Interface edits in a minibinder against an Aneurinibacillus site-specific integrase

Target, a site-specific integrase from Aneurinibacillus (possibly a single domain): MATNPAHTVEKPKQKAKQFNVWSEEETIRFLAVAKQSRYYIVFLLAIYTGMRQGEILGLRVRDVDIQRRTISINRIMLNNGKGFKEGTKTSGSSRTVVFPSSIVPDLQKAIEGKQPDDTLVMTSICTTLKPNNITRRFRNLIEVAKVPKIRFHDLRHTHATIMLKQGVHPKIVAERLGHSRTQLTLDTYSHVLPSMQAEAADNFGQVLDRYATKNTTTSEN

Starting minibinder, 66 residues: QEEEEEEDEEEEELLEDYEDQRLLIMLVYEKAEEAKPKNPEKAEFYLKLLDELRRQLEALDRKYNQ

Here is the predicted structure of the unmutated complex.
């Protein structure tokens, strides 16, 4: 009776229980199909920044700084699509995420012809089912791309998993997800994290670019 | 009516936060295990971070059950 099997078994079993995430190749296959969708920027941001759907849909043009390559996350769209809630209530506070240079052209295109207070994601017709339309489109694109079926929120988990696989420091990943700011009182990394986040974001983009190039060159039978 | 929709959104946000925290715990645990044979000081850092993340999970669990 010297062993404590509950402690040992619980940790390995929790570790073995996997989240549903895409590989880099599956992610690129999805993006290639999604590029023609009017909602492409939504899927792109979810994958490249790890933002929640409501956070992406709540973005204004003014929240994106192309030169600094930052997005300020300070409001969310309500699930019914009929308004916004200031701040990120459950996470505590607003945050800034850095995006890689590889998606700058896509963000510039999304901003074109819009005013600073305009919502970044295009709306063609005023509807009350905007989030539901994105979820429906996501499912259709998954079927066309022939990638595993996951939830929209699992794109954020895919982002985090790929970053850690690349060797990104876990505190940077936690900051991008918005889960660590108030609980890191034992560590004083605040002045180092912004530049490290920028490097991590660019490395993430470069890895996906390599997979996109690889798929193009292998299409020759 | 609006109050029910706000309560549903708050519950959904808490559930997503809970899932995110569980993922982060799993990923940090993996980094700690990777570090143990090579760099015990780095592994100790990850274990301390893991303890903080678990406390955050307990706080989320209490909010979710209220």
């Amino acid at each position: 009776m010297a062993t404590n099997p509950a402690h040992t078994v619980e940790k390995p079993k929790q570790k073995a229980k996997q989240f549903n995430v895409w590989s880099e190749e599956e992610t690129i296959r999805f993006l290639a199909v999604a590029k023609q969708s009017r909602y492409y920027i939504v899927f792109l941001l979810a994958i490249y920044t790890g933002m929640r759907q409501g956070e992406i849909l709540g973005l204004r043009v003014r929240d994106v700084d192309i030169q600094r390559r930052t997005i300020s996350i300070n409001r969310i769209m309500l699930n019914n699509g009929k308004g916004f809630k200031e701040g990120t209530k459950t996470s505590g506070s607003s945050r800034t995420v850095v995006f890689p240079s590889s998606i700058v052209p896509d963000l510039q295109k999304a901003i074109e012809g819009k005013q600073p207070d305009d919502t970044l994601v295009m709306t063609s017709i005023c509807t009350t089912l905007k989030p539901n339309n994105i979820t429906r489109r996501f499912r259709n694109l998954i079927e066309v791309a022939k990638v595993p079926k996951i939830r929209f929120h699992d794109l954020r988990h895919t982002h985090a998993t790929i970053m850690l696989k690349q060797g990104v420091h876990p505190k940077i990943v936690a900051e991008r997800l918005g889960h660590s700011r108030t609980q890191l009182t034992l560590d004083t990394y605040s002045h180092v994290l912004p530049s490290m986040q920028a490097e991590a974001a660019d490395n993430f983009g470069q890895v996906l670019d390599r997979y996109a190039t690889k798929n193009t060159t292998t299409s020759e039978n | 009516q609006e109050e029910e929709e706000e309560e549903d959104e708050e519950e959904e946000e808490l559930l997503e936060d809970y899932e995110d925290q569980r993922l982060l715990i799993m990923l940090v645990y993996e980094k700690a295990e990777e570090a143990k044979p090579k760099n015990p000081e780095k592994a100790e850092f990850y274990l301390k971070l893991l303890d903080e993340l678990r406390r955050q999970l307990e706080a989320l669990d209490r909010k979710y059950n209220q």

The binder met the target mainly through helix 1. Its acidic stretch, from Glu9 to Asp20, ran past target Asn79 and along a basic surface formed by Arg52, Lys85, Arg151 and Arg156, reaching target His153, His157 and His179. Further along, nonpolar binder residues lay against target Phe19, Leu164, Pro170 and Ala174, while helix 2 covered the target segment from His169 to Lys171.

All structures and binding effects described here, however plausible, were computed rather than measured. Each mutant was made from the best design so far, called the incumbent, and compared with it. Edits always refer to binder residues.

(1) With Arg54Val, the complex was predicted to be about as stable as before. In helix 2, Arg54 had only grazed target Lys11, and the valine only grazed target Val9. Neither charge nor length appeared to matter much at so marginal a contact. The starting design remained the incumbent.

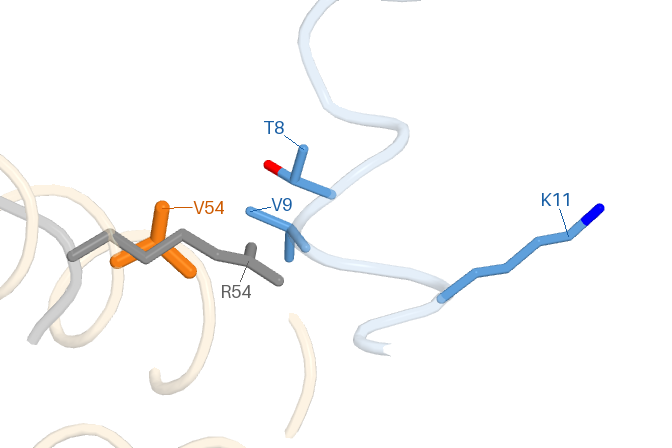
Arg54Val near target Val9 and Lys11, with the old side chain in gray, the new one in orange and target residues in blue. Throughout, dashed lines are the polar contacts of just the one model drawn; the text goes by what most predictions agree on, which may be fewer bonds.

(2) For Asp20His+Leu23Lys+Arg54Tyr, the computed binding verdict was strongly unfavorable. In helix 1, Asp20 had formed salt bridges with target Arg52 and Arg156 and hydrogen bonds with His153, His157 and His179, while binder Leu23 had rested against target Phe19 and His157. The mutant could not be placed reliably on the target and was discarded. Losing a well-coordinated carboxylate and putting a charge against an aromatic ring were both plausible causes, more so than the change at peripheral position 54.

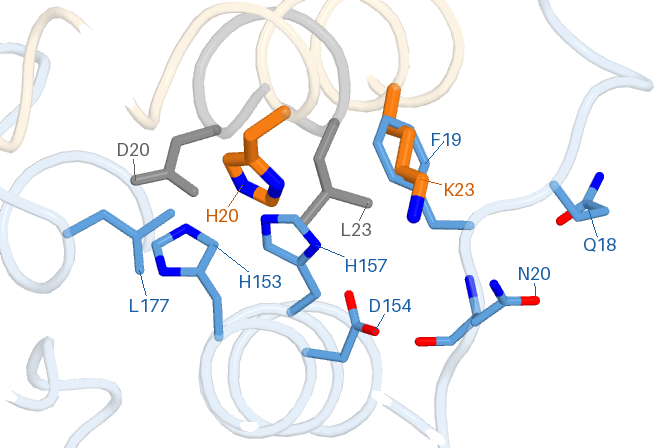
Asp20His+Leu23Lys laid onto the incumbent's pose, near target Phe19, His153 and His157.

(3) In predicted binding, the Glu16Gln+Asp17Arg+Arg22Val+Glu30Tyr mutant was severely impaired. Binder Glu16 and Asp17 had both paired with target Arg52, whereas binder Arg22 and Glu30 had scarcely reached the target. No dependable bound structure emerged. An arginine at position 17 may have repelled target Arg52, but its effect could not be separated from the others, and no edit was kept.

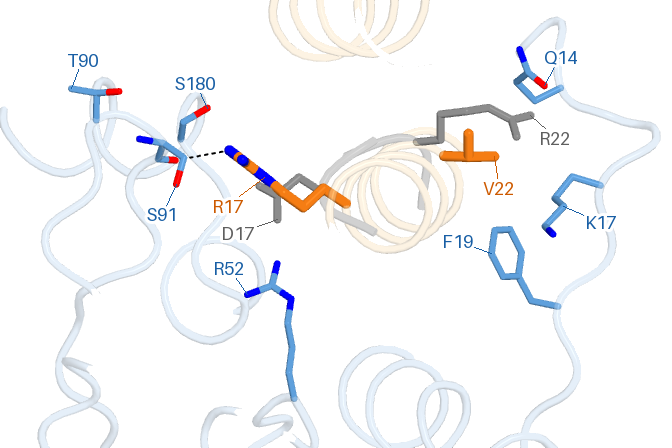
Asp17Arg+Arg22Val, with target Lys17, Phe19, Arg52 and Thr90.

(4) Once the binder acquired Glu9Ala+Glu10Asn+Asp17Asn, the modelled complex was less stable. Glu9, early in helix 1, had lain against target Leu78 and Asn79 and hydrogen-bonded to the Asn79 backbone, whereas alanine made no lasting contact. Binder Asn10 gained a hydrogen bond to target Lys85, and binder Asn17 held target Arg52 by a hydrogen bond in place of a salt bridge. Release of the Asn79 loop may have contributed to the decline, and the incumbent stood.

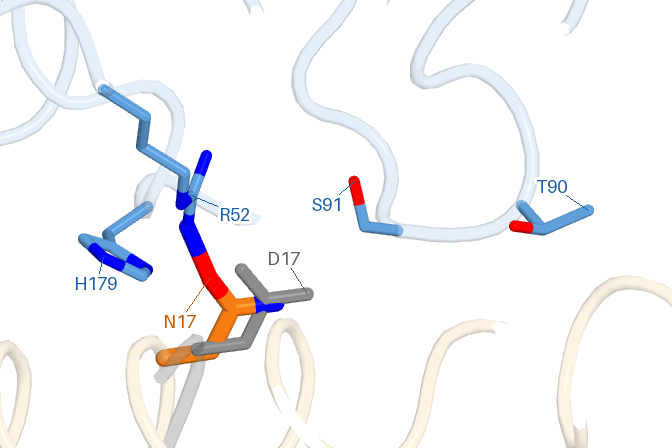
Asp17Asn beside target Arg52 and His179.

(5) The predicted verdict on Glu9Met+Asp20Thr+Leu23Met+Val28Thr was unfavorable. Thr20 still hydrogen-bonded to target His153 and His157 but lost the bond to His179 and the salt bridges to Arg52 and Arg156. Binder Met9 lay against target Asn79 and Asn80 without the backbone hydrogen bond. Binder Met23 additionally reached target Ala160, and Thr28 stayed on target Pro170. The added packing apparently did not repay the lost polar interactions, and the mutant was set aside.

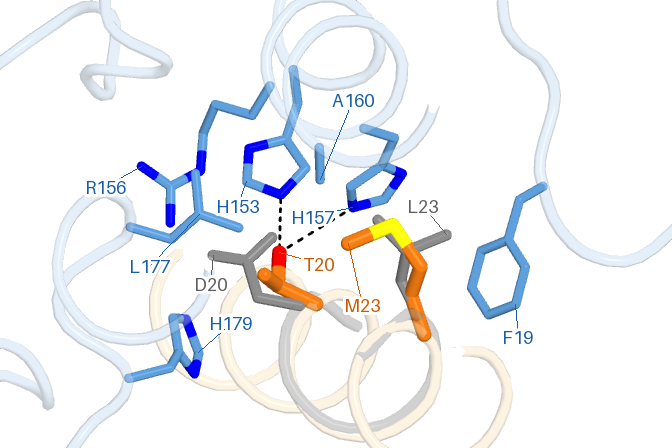
Asp20Thr+Leu23Met among target Phe19, His153, Arg156, His157 and Ala160.

(6) Binding of the Glu9Gln+Glu12Ser+Glu19Arg mutant was computed to be impaired. Gln9 and Ser12 preserved the earlier contacts with the target loop at Leu78 and Asn79. Binder Glu19, however, had formed a salt bridge with target Arg151, and Arg19 put a positive charge beside that same residue. This switch from attraction to repulsion was the likeliest cause, although it was not tested alone. The edits were dropped.

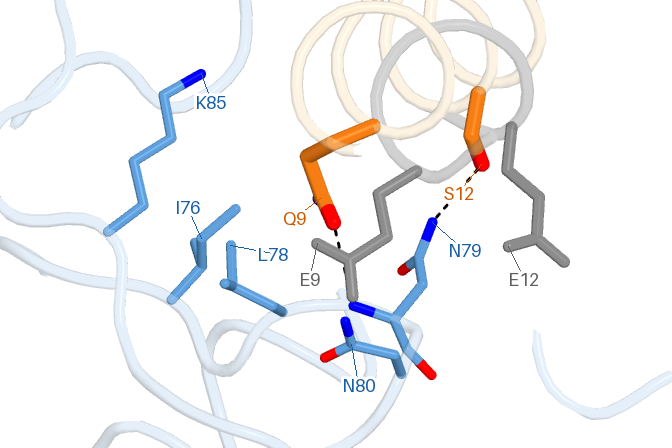
Glu9Gln+Glu12Ser beside target Leu78, Asn79 and Asn80.

(7) With Leu49Val, the complex was expected to be more stable. Leu49 in helix 2 had contacted target Pro170 and Lys171, and the shorter valine kept only Pro170. Elsewhere, binder Phe45 gained contact with target Pro170, and binder Tyr29 with target Lys11. The smaller side chain may have let its surroundings settle closer to the target. This mutant became the incumbent.

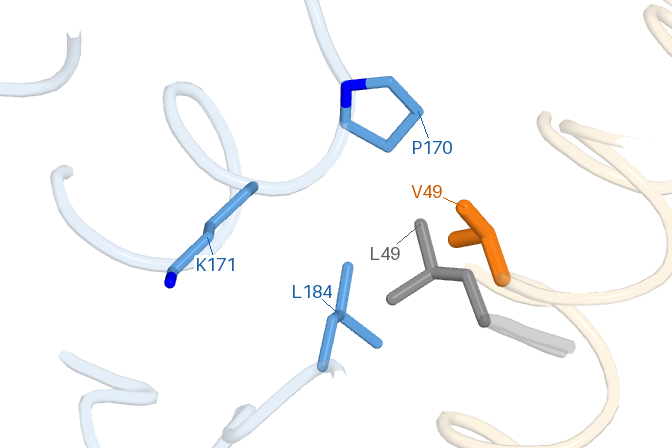
Leu49Val near target Pro170, Lys171 and Leu184.

(8) For Tyr29Glu+Arg55Thr+Lys63Phe, the modelled binding verdict was neutral. Tyr29 had leaned on target Lys11 and Pro12, while in helix 2 Arg55 had touched target His7 and Lys63 had sat near the like charge of target Arg181. None of the replacements held a steady contact, and the binder shifted. Relief of repulsion may have offset the lost packing, or these positions may have mattered little. The incumbent was retained.

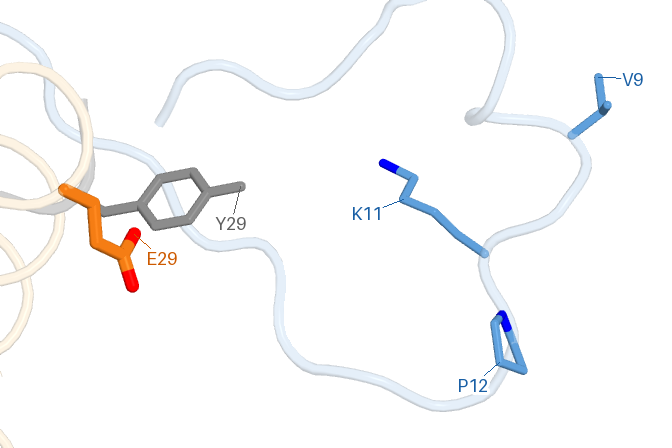
Tyr29Glu near target Val9, Lys11 and Pro12.

(9) The Glu10Asp+Glu13Ser+Glu16Tyr+Tyr29Val mutant was impaired in predicted binding. Asp10 took up a salt bridge with target Lys85 as Ser13 gave one up, along with its contact with target Thr90. Binder Tyr16 remained against target His153 but did not pair with Arg52, and binder Val29 lost hold of target Lys11 and Pro12. The binding position also moved. Several losses with little in return probably added up, and the mutant was not kept.

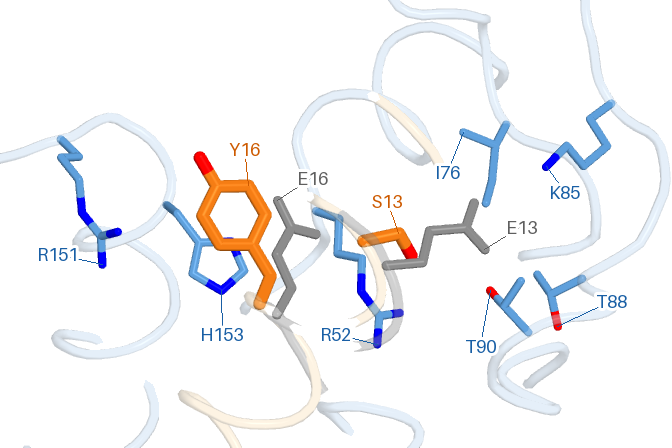
Glu13Ser+Glu16Tyr with target Arg52, Lys85, Thr90 and His153.

(10) When the binder acquired Leu27Met, the computed complex became less stable. Both side chains, in helix 1, lay against target Thr161 and Leu164, so the contacts did not explain the difference. Branched leucine may have fitted this helical surface better than the more flexible methionine. Leu27 was retained.

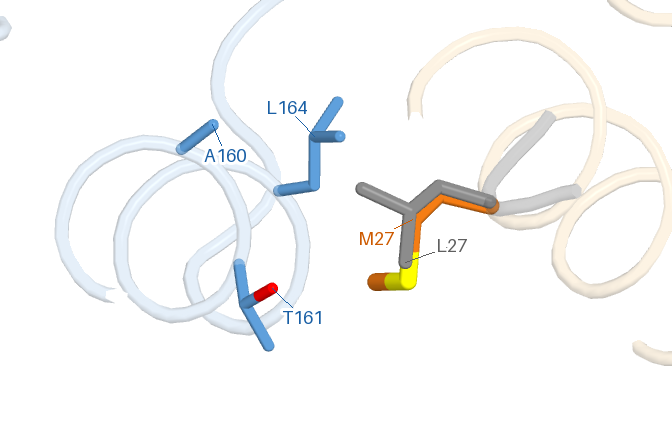
Leu27Met facing target Ala160, Thr161 and Leu164.

(11) For Glu9Leu+Asp20Tyr+Glu44Met+Arg55Leu, the predicted verdict was strongly unfavorable, and no reliable bound arrangement was found. Tyrosine put a bulky, uncharged ring where Asp20 had engaged target Arg156 and the histidine cluster, a probable source of disruption. Leu9 also removed the side chain that had bonded to the backbone of target Asn79. Binder Glu44 had made no stable contact, and Arg55 had met only target His7. The incumbent stood.

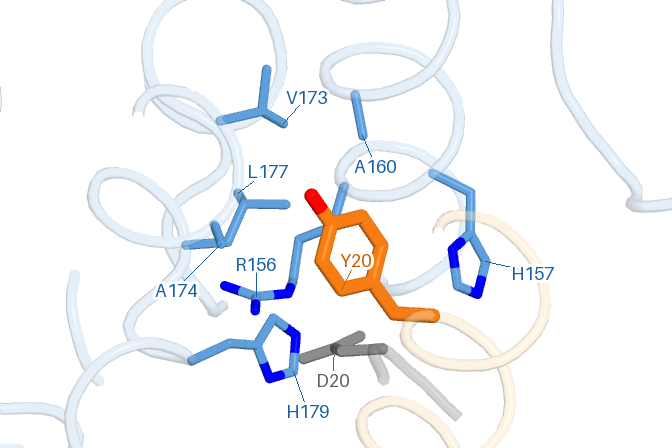
Asp20Tyr among target Arg156, His157, Leu177 and His179.

(12) In modelled binding, the Glu9His+Gln21Val+Phe45Asp mutant was improved. His9 gave up the glutamate's contacts with target Leu78 and the Asn79 backbone, but lay against Ile76 and Asn79 and hydrogen-bonded to the latter. Binder Val21 replaced a hydrogen bond to target His179 with packing, whereas Asp45 exchanged packing on target His169 and Pro170 for a hydrogen bond to His169. Binder Leu24 and Gln56 also engaged target His179, and binder Glu16 lost its salt bridge to target Arg52. A closer fit around His179 may have helped, although no single edit could be credited. All three entered the new incumbent.

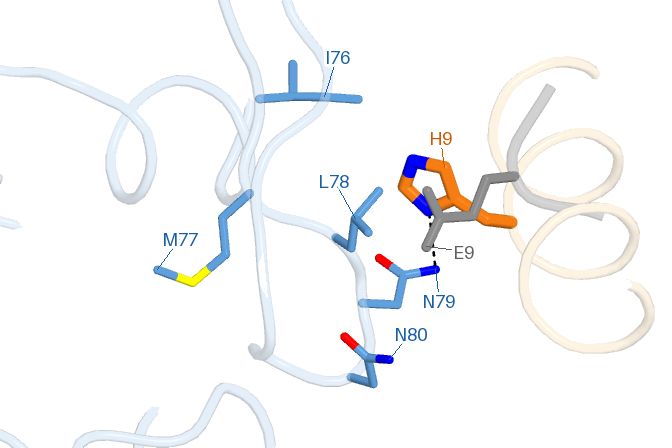
Glu9His beside target Ile76, Leu78 and Asn79.

(13) With Glu16Val+Leu24Glu+Lys36Leu, the complex was predicted to be far less stable, and the binder could not be positioned with confidence. Leu24 had nestled against target Ala174, Leu177 and His179, a largely nonpolar patch where burying a carboxylate would be costly. That seemed the main liability, though Val16 may also have disturbed the contact with target His153. Binder Lys36 had had no regular partner on the target. The edits were rejected.

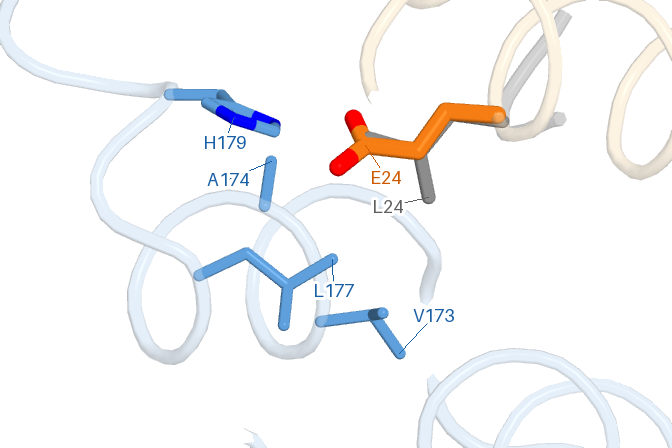
Leu24Glu facing target Ala174, Leu177 and His179.

(14) The computed verdict on Glu13Asp+Asp17Glu+Leu27Met was unfavorable. Position 13 only brushed the target before and after. The longer Glu17 kept its charge but lost the salt bridge to target Arg52, lying against Thr90 and His179, and binder Val49 came away from target Pro170. Met27 again met target Thr161 and Leu164. Because that edit had been detrimental alone, it may have explained much of the decline. The incumbent was unchanged.

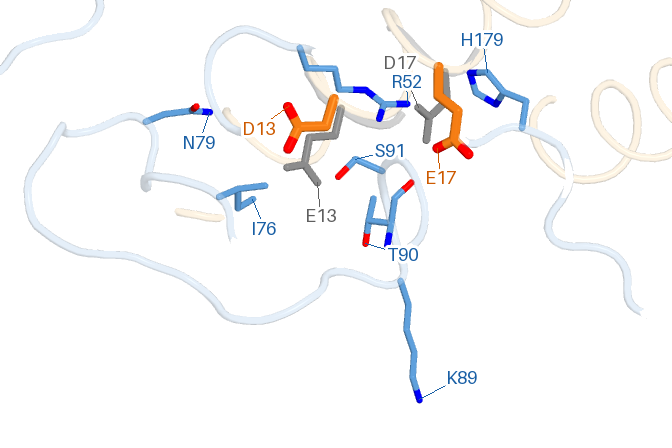
Glu13Asp+Asp17Glu with target Arg52, Asn79, Thr90 and His179.

(15) Binding of the Glu16Lys+Leu23Gly+Glu52Leu mutant was expected to be impaired. Lys16 stayed against target His153, but Gly23 kept only a trace of the leucine's packing on target Phe19 and none on His157. In helix 2, Leu52 gave up a salt bridge to target Lys171. The binder shifted, its Met26 leaving target Phe19 and its Gln56 releasing the backbone of target His179. Both the lost packing and the lost charge pair could have contributed, and the mutant was discarded.

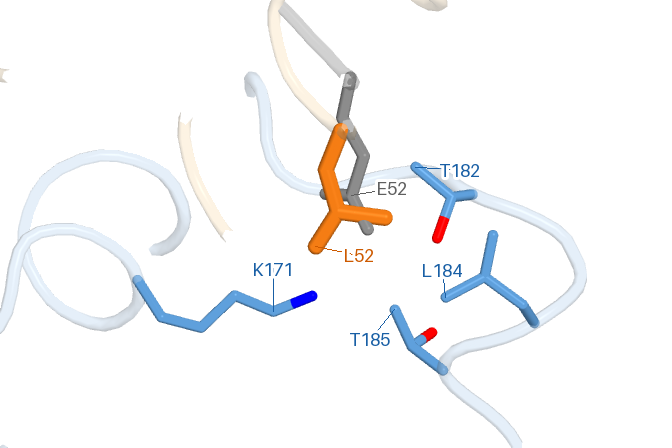
Glu52Leu near target Lys171, Thr182 and Leu184.

(16) After Glu5Asp, the modelled complex was about as stable as before. Glu5, near the start of helix 1, had hydrogen-bonded to target Asn80, and the shorter aspartate made no persistent contact. A bond at the edge of the interface, in competition with water, was probably worth little. The edit was not carried forward.

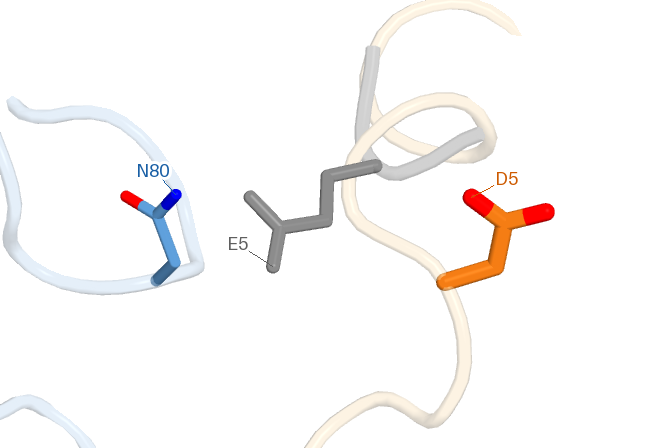
Glu5Asp near target Asn80.

(17) For Glu12Phe+Glu13Met+Glu16Gln+Asp17Ser, the predicted binding verdict was favorable. Phe12 lay against target Asn79 in place of a hydrogen bond, and Met13 packed against target Arg52 and Ile76, where glutamate had hardly made contact. Binder Gln16 added a hydrogen bond to target His153, and binder His9 traded packing on target Asn79 for a bond to its backbone. Binder Ser17 surrendered the salt bridge to target Arg52 and only skimmed His179. The new packing and hydrogen bonds apparently outweighed that loss, and the edits were adopted together.

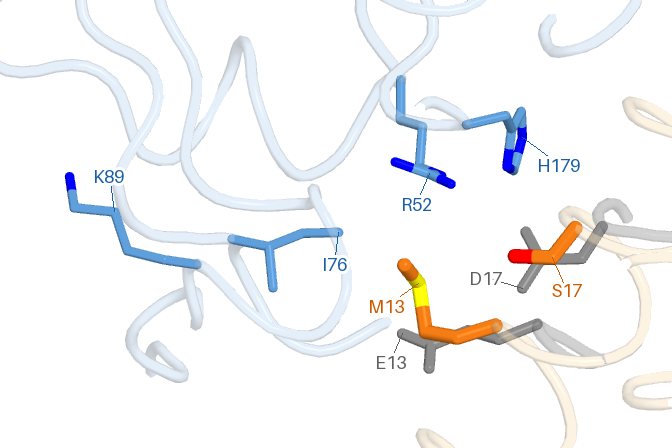
Glu13Met+Asp17Ser with target Arg52, Ile76 and His179.

The best design was mutant 17, which carried Glu9His+Glu12Phe+Glu13Met+Glu16Gln+Asp17Ser+Gln21Val+Phe45Asp+Leu49Val. It was predicted to bind far better than the starting design, with a confidently modelled interface.

Final sequence: QEEEEEEDHEEFMLLQSYEDVRLLIMLVYEKAEEAKPKNPEKAEDYLKVLDELRRQLEALDRKYNQ

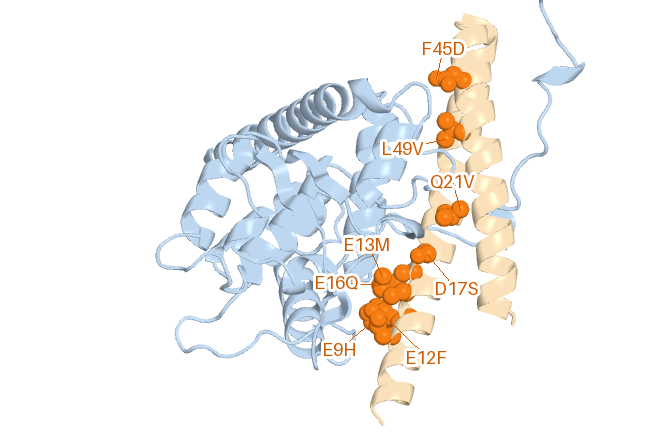
The final complex, with the target in pale blue, the binder in pale orange and side chains that differ from the start as orange spheres.

Overall, the predictions favored a compact carboxylate at binder position 20, facing target Arg156, His153, His157 and His179, with Glu19 beside it pairing with target Arg151. They also favored keeping leucines at binder positions 23, 24 and 27, against target Phe19, Leu177 and Leu164, respectively. Every mutant that altered one of these five positions fared worse, although only position 27 was tested alone. In helix 2, the smaller valine was preferred to leucine at position 49, against target Pro170.

The remaining preferences came from grouped edits and were less certain. They included hydrogen-bonding side chains at binder positions 9, 16 and 45, for target Asn79, His153 and His169, and nonpolar ones at 12, 13 and 21, for target Asn79, Ile76 and His179. A salt bridge to target Arg52 was dispensable in a design that packed against that residue instead. The predictions argued against positive charges facing target Arg52 or Arg151, bulky or uncharged residues at binder position 20, charges at 23 or 24, glycine at 23 and methionine at 27.